Substitutions in a nanobody against a BetR domain protein

A phenylalanine near the target's C-terminus sits in a helical patch of hydrophobic side chains flanked by glutamates. The target is a BetR domain protein from Bacillota, possibly just one domain of it, and the binder is a nanobody. All structures and outcomes here are computed, and none has been measured.

Target sequence: MDSQALKVELLTKRKKAGDISDALGISKSAFYRKLKGETAFTQVEIVKIREILGITNERMIEIFFNEEVS

Starting nanobody: QVQLQESGGGSVQAGGSLTLSCAASGYTEGIVRRGWFRQAPGKENEGVAAIYTYSGRTTYADSVKGRFTISRDNAKDTVYLRMNSLKPEDTAIYYCASLTFYTENIVILRYWGQGTQVTVSS

Modelled complex:
Amino acid sequence: MDSQALKVELLTKRKKAGDISDALGISKSAFYRKLKGETAFTQVEIVKIREILGITNERMIEIFFNEEVS
Amino acid sequence: QVQLQESGGGSVQAGGSLTLSCAASGYTEGIVRRGWFRQAPGKENEGVAAIYTYSGRTTYADSVKGRFTISRDNAKDTVYLRMNSLKPEDTAIYYCASLTFYTENIVILRYWGQGTQVTVSS
């Protein structure tokens, strides 16, 4: 998962961590661990973040499935 | 379901060229990214190149940049890997892969081809 790209999307779309964690049904601290890459987002969480941020399916794959080719 | 079929593998001398093809069938409208992976004997599976379906943006492993080019023909649901300046180190089984998104089931699935052998001799 590309943490920097996800942080940029949050900032660009003016979403706070609380907005995302509430929508995912997790704590802010759980969200920050996932954002740091310490724990993984589930597929349901990934698709929900795509909806909240209004990003394309390609952008979602770019962020959450990055570096499989590096 | 997505089915992927590779072709174009074979043996060449170092410095030679090969082009691999990967035809997709089935639920191809759900494919968001297509790519090539390779596995040499005794080594881990390595991502080689990828192309995004809508933007056409490409990515490459550092080991192949400048030598390999991924491209697509959307009318044929086919991606290509043109491999130039081949080295013995490029010897591997090459696998085509896709990442496919199913909006109704909210699931992202990977699909793999059967693999095609590329052998580069000195």

Numbering runs sequentially along each chain and follows no antibody scheme. That phenylalanine is the target's F65, and the patch also includes V47, M60 and I61, with E58, E62 and E68 nearby. Each candidate is made from the best design so far and compared with it.

1. Does predicted binding go up, down or stay flat after R110H? Up. In CDR3, R110 forms a salt bridge with the target's E68. Histidine hydrogen-bonds to E68 instead and also packs against it and F65, while the binder's framework residue F37 gains contact with the target's V69. A compact polar ring seems to suit this boundary between acidic and aromatic surface. R110H is carried forward.

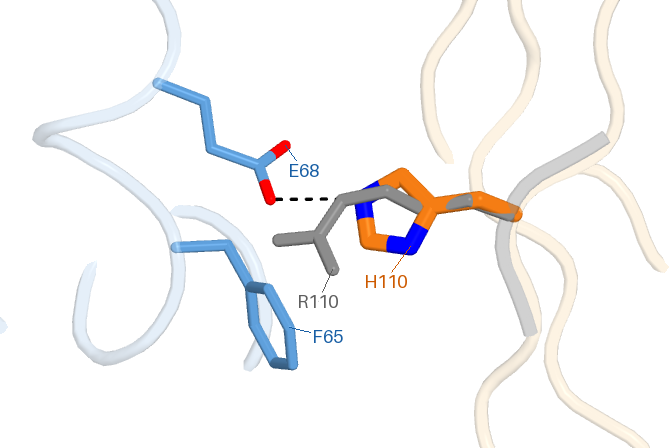
R110H beside the target's F65 and E68, with the old side chain gray, the new one orange and target residues blue. Each close-up shows one of several predicted models, with close polar atoms joined by dashes; a bond that most other predictions lack is treated as absent in the text.

2. Suppose R33K were present: would the nanobody be predicted to bind more poorly? Yes, far more poorly. R33, in CDR1, lies against the target's I61, hydrogen-bonds to the backbone of F65 and pairs with E68. The lysine variant has no reliable pose. It keeps the charge, but probably lacks arginine's reach and its spread of hydrogen-bond donors.

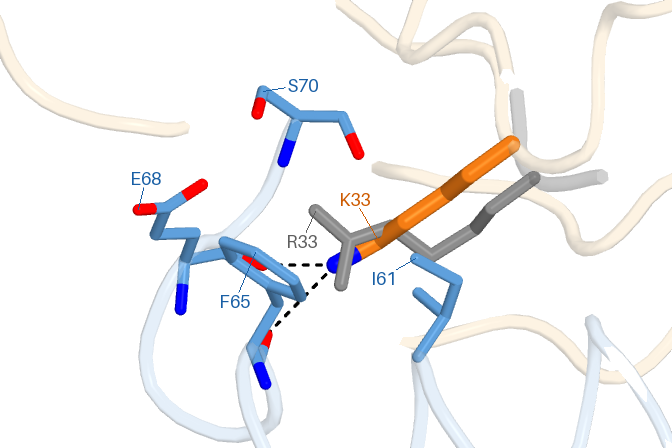
R33K with the target's I61, F65, E68 and S70.

3. Is the I106G variant a stronger binder in the model? Yes, stronger. I106, in CDR3, packs against the target's V47, whereas glycine only grazes V47 and Q43. Lost packing does not explain a gain, though glycine may let the loop settle more comfortably. I106G is kept.

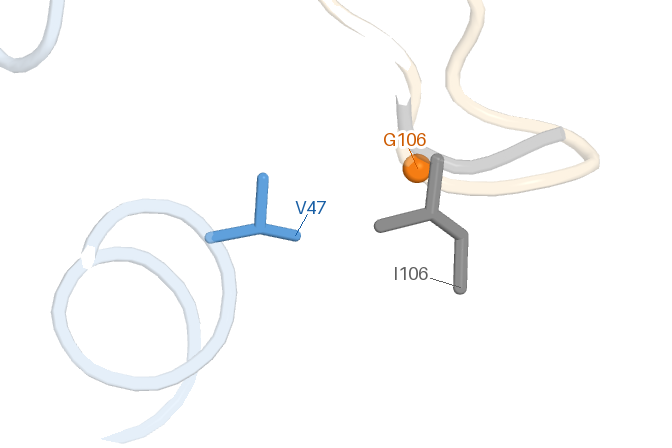
I106G next to the target's V47.

4. How does Y54R/I108T alter predicted recognition of the target? Recognition worsens sharply, and no dependable pose emerges. Y54, in CDR2, rests on the target's E58 and hydrogen-bonds to it through the backbone. I108, in CDR3, makes a backbone hydrogen bond to Q43 and packs against Q43, M60, I61 and F65. A small polar threonine may suit that greasy surface badly, but the two substitutions cannot be judged separately.

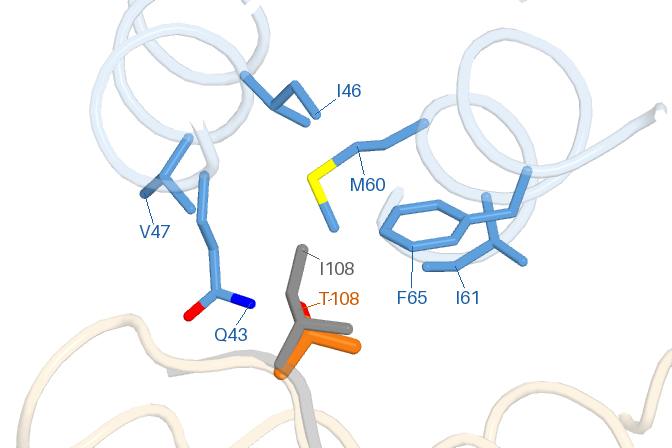
I108T, laid onto the earlier design's pose, with the target's Q43, I46, V47, M60, I61 and F65.

5. Is computed binding up, down or flat after Y52L? Down, by a long way. The ring of Y52, in CDR2, lies against the target's E58 and E62. With leucine the complex cannot be placed with confidence, which suggests that a branched aliphatic group is a poor stand-in for a flat ring here.

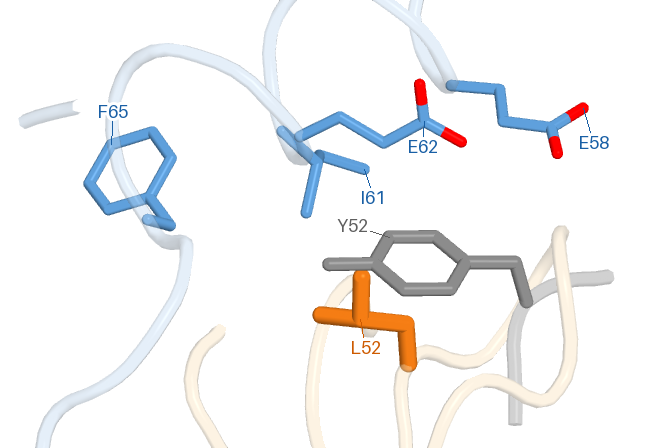
Y52L with the target's E58, I61, E62 and F65.

6. With F101V in place, would we expect a poorer binder? Yes, a much poorer one. F101 extends from CDR3 to the target's V47, R50, N57 and M60. Valine is hydrophobic too, but probably too short to span those residues, and the variant has no convincing pose.

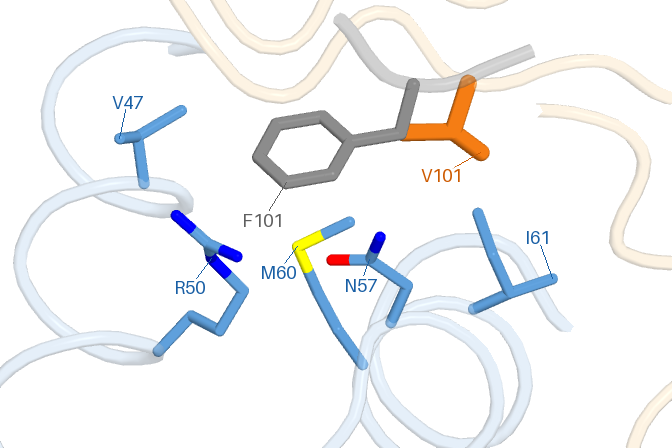
F101V among the target's V47, R50, N57, M60 and I61.

7. Is the Y52W variant predicted to bind more strongly? No, far more weakly. Tryptophan keeps an aromatic face where tyrosine meets the target's E58 and E62, yet the model finds no settled arrangement. The double ring may be too bulky for the space.

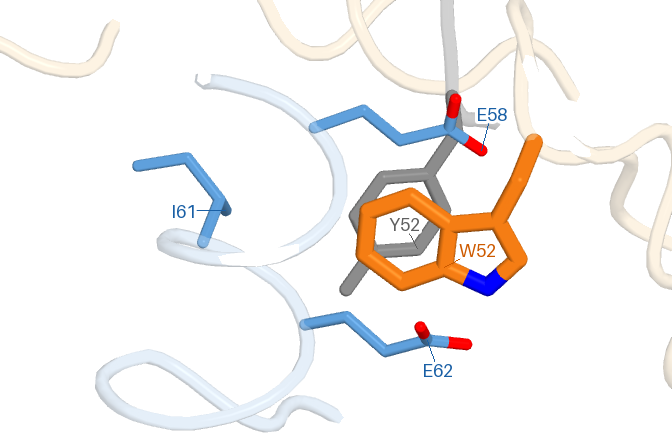
Y52W with the target's E58, I61 and E62.

8. What does R33Y/S55E do to modelled recognition? It becomes much worse, with no trustworthy pose. The pair removes the arginine that links the target's F65 backbone and E68, along with a CDR2 serine that hydrogen-bonds to E58 through both side chain and backbone. A glutamate could repel E58, but either substitution might be responsible.

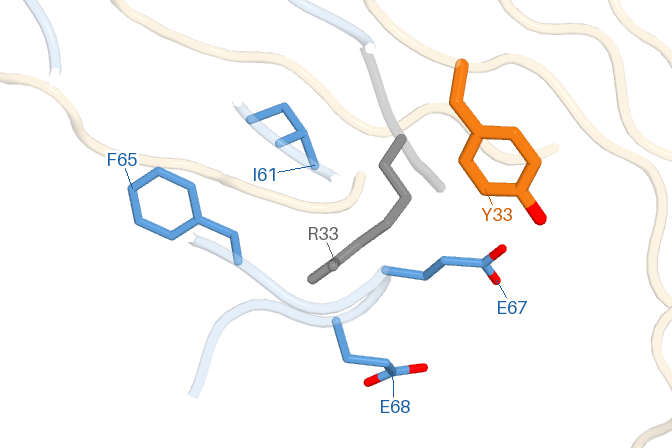
R33Y with the target's I61, F65, E67 and E68.

9. After Y54V, is predicted binding up, down or flat? Up. Valine gives up tyrosine's packing on the target's E58 but retains the backbone hydrogen bond, and the binder's F37 loses touch with V69. The ring appears dispensable, although these contacts do not account for the improvement. Y54V joins the best design so far.

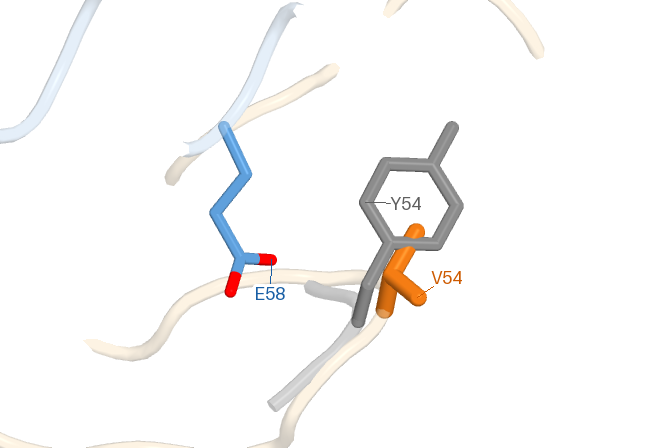
Y54V beside the target's E58.

10. Suppose the binder carried R33L: would its expected binding suffer? Yes, severely, and its pose becomes uncertain. Leucine could in principle pack on the target's I61 as arginine does, but its side chain can neither hydrogen-bond to the F65 backbone nor pair with E68. Hydrophobic contact alone seems insufficient.

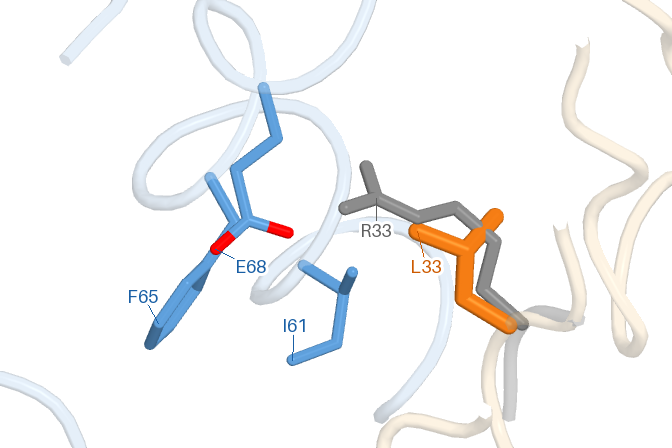
R33L, laid onto the earlier design's pose, with the target's I61, F65 and E68.

11. Does the Y52F variant bind more strongly in the prediction? No, about as well. Phenylalanine packs against the target's E58, I61 and E62, just as tyrosine now does. The single ring therefore seems to matter and the hydroxyl very little. The best design so far keeps Y52.

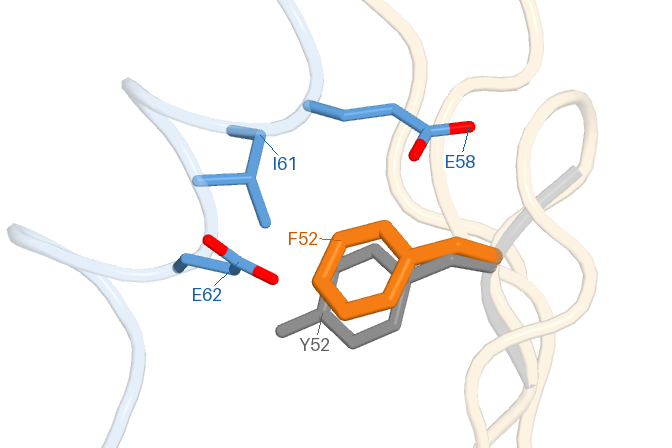
Y52F with the target's E58, I61 and E62.

12. How does L99A change computed recognition? Recognition falls steeply. L99, in CDR3, covers the target's I61 and F65, and the alanine variant has no reliable placement. Trimming the side chain to a methyl group probably leaves a gap over the hydrophobic patch.

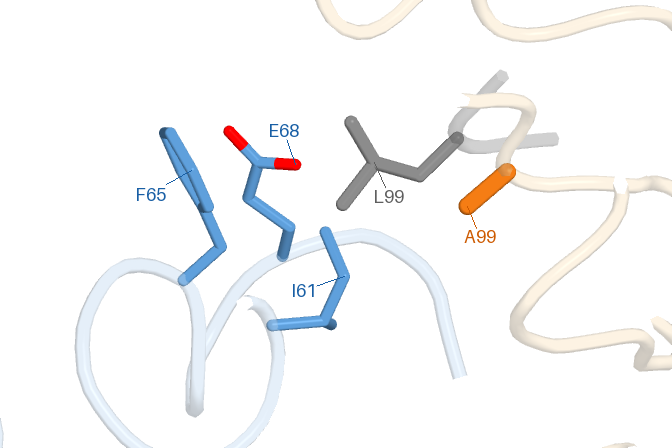
L99A with the target's I61, F65 and E68.

13. Which way does predicted binding move after Y52E? Far down, with no credible pose. The substitution removes the ring that lies on the target's E58, I61 and E62, and puts a negative charge by two glutamates. Lost packing and repulsion are both plausible causes.

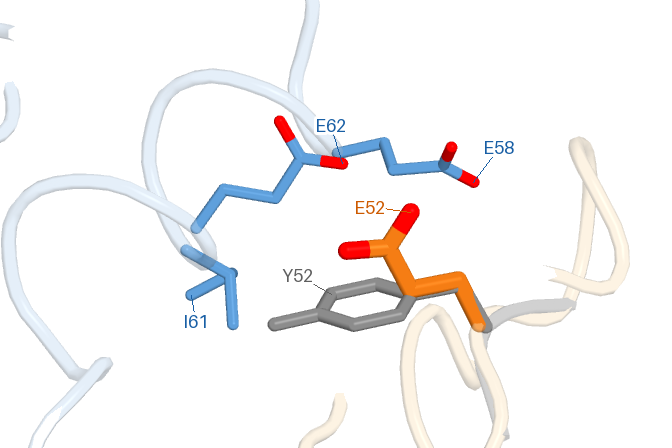
Y52E, laid onto the earlier design's pose, with the target's E58, I61 and E62.

14. Suppose R33Y came alone: would the model show a poorer binder? Yes, a far poorer one, again without a dependable pose. Tyrosine offers bulk and a hydroxyl, but no charge for the target's E68, and it probably cannot reproduce arginine's bond to the F65 backbone. R33Y is thus damaging by itself, which leaves the effect of S55E in candidate 8 unknown.

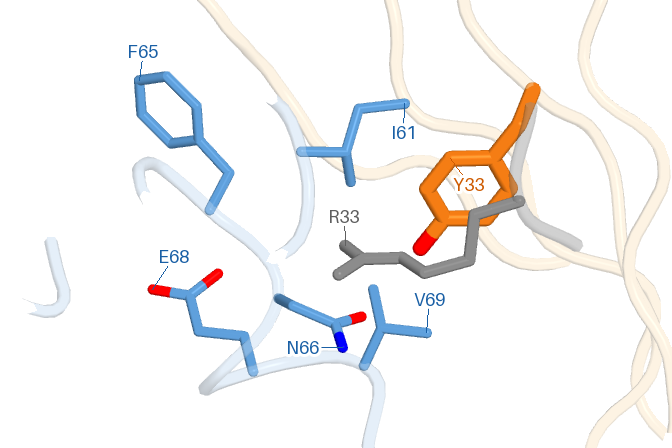
R33Y with the target's I61, F65, N66, E68 and V69.

15. Is the R57Q variant expected to be a stronger binder? No, a much weaker one. R57, in CDR2, lies along the target's E62 and forms a salt bridge with it. Glutamine is shorter and neutral, and its pose is unresolved, so the charge pair probably helps hold this acidic edge.

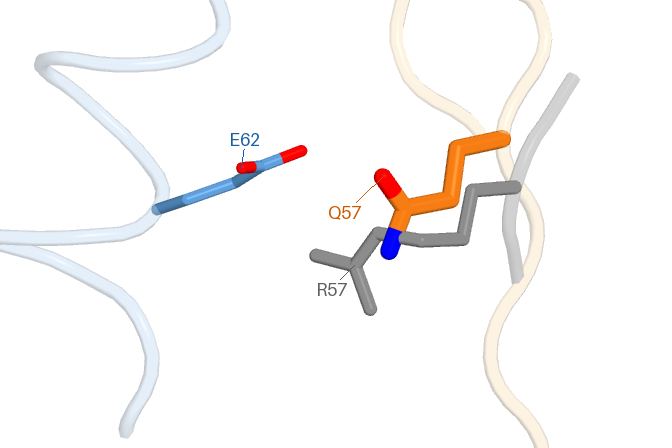
R57Q beside the target's E62.

16. How does T100V/Y102L affect predicted recognition? Recognition improves. Neither CDR3 position touches the target steadily before or after, so the contacts offer no explanation. Both flank the binder's F101 and might shape the loop that presents it, but neither can be credited individually. Both are carried forward.

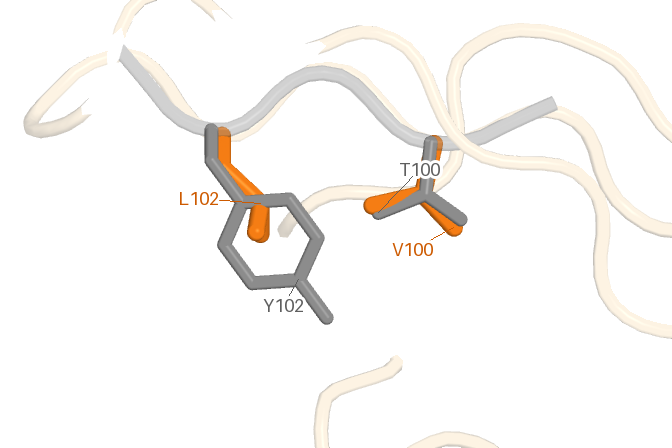
T100V/Y102L, with no target residue close enough to be drawn.

17. Is modelled binding up, down or flat with I108V? Down, sharply. Valine keeps the backbone hydrogen bond to the target's Q43 and still meets I61 and F65, but loses isoleucine's packing on Q43, V47 and M60. The binder's F37 regains V69, evidently without making up for it. Isoleucine's extra carbon seems necessary to fill this site.

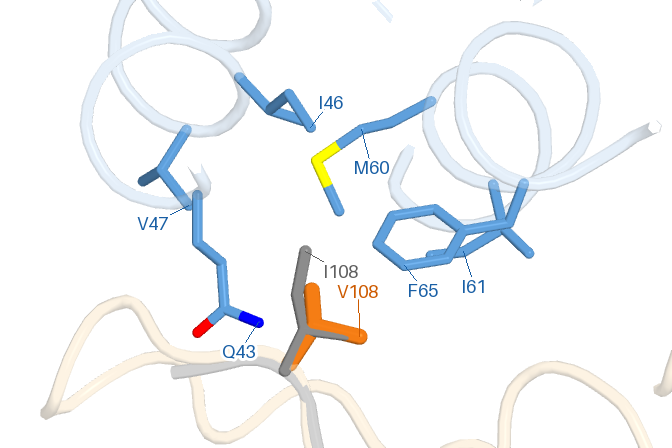
I108V among the target's Q43, I46, V47, M60, I61 and F65.

18. If T53V were present, would predicted binding be poorer? No, about as good as before. In this CDR2 position, threonine and the similarly shaped valine both merely brush the target's E58, so the hydroxyl seems to add little. T53 stays.

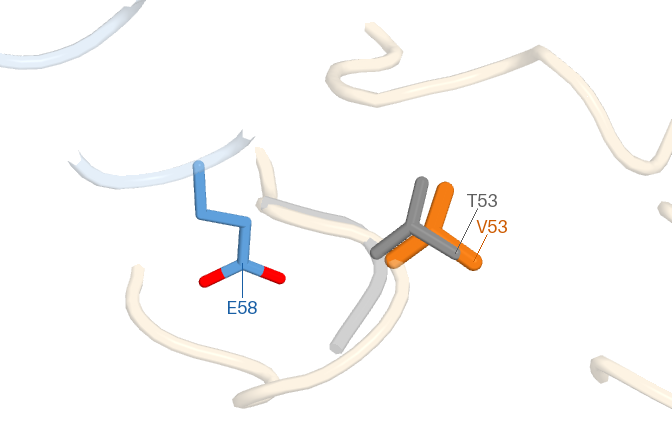
T53V near the target's E58.

The best design overall is candidate 16, which carries Y54V/T100V/Y102L/I106G/R110H. It is predicted to bind far better than the starting nanobody, with moderate confidence in the modelled interface.

Final nanobody: QVQLQESGGGSVQAGGSLTLSCAASGYTEGIVRRGWFRQAPGKENEGVAAIYTVSGRTTYADSVKGRFTISRDNAKDTVYLRMNSLKPEDTAIYYCASLVFLTENGVILHYWGQGTQVTVSS

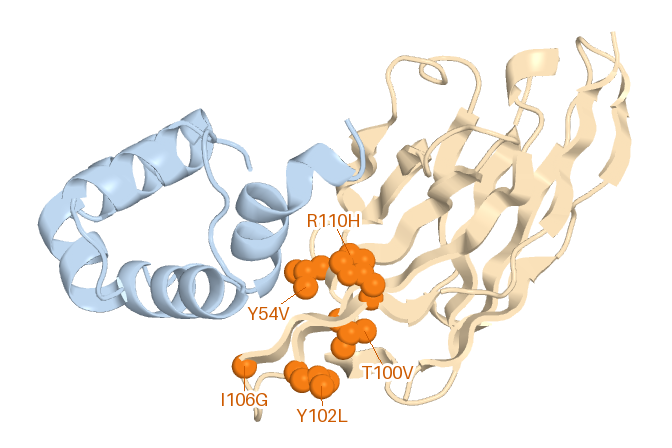
The whole final complex, with the target pale blue, the binder pale orange and the side chains that differ from the start as orange spheres.

What does this target want from a binder? The predictions favor full coverage of its hydrophobic patch, formed by V47, M60, I61 and F65, with the binder's L99, F101 and I108. Shrinking any of these is costly, even by one carbon at 108.

Around the acidic rim, they favor arginine at binder position 33 for E68 and the F65 backbone, arginine at 57 for E62, and histidine at 110 for F65 and E68. Position 52 suits a single aromatic ring, tyrosine or phenylalanine. The target's E58 is held by the backbone at 54 and by S55, though that serine is never tested alone.

At the margins, the predictions favor valine at 54, glycine at 106 and the V100/L102 pair, and accept threonine or valine at 53. They argue against leucine, tryptophan or glutamate at 52, glutamine at 57, and every replacement tried for R33, even the positively charged lysine.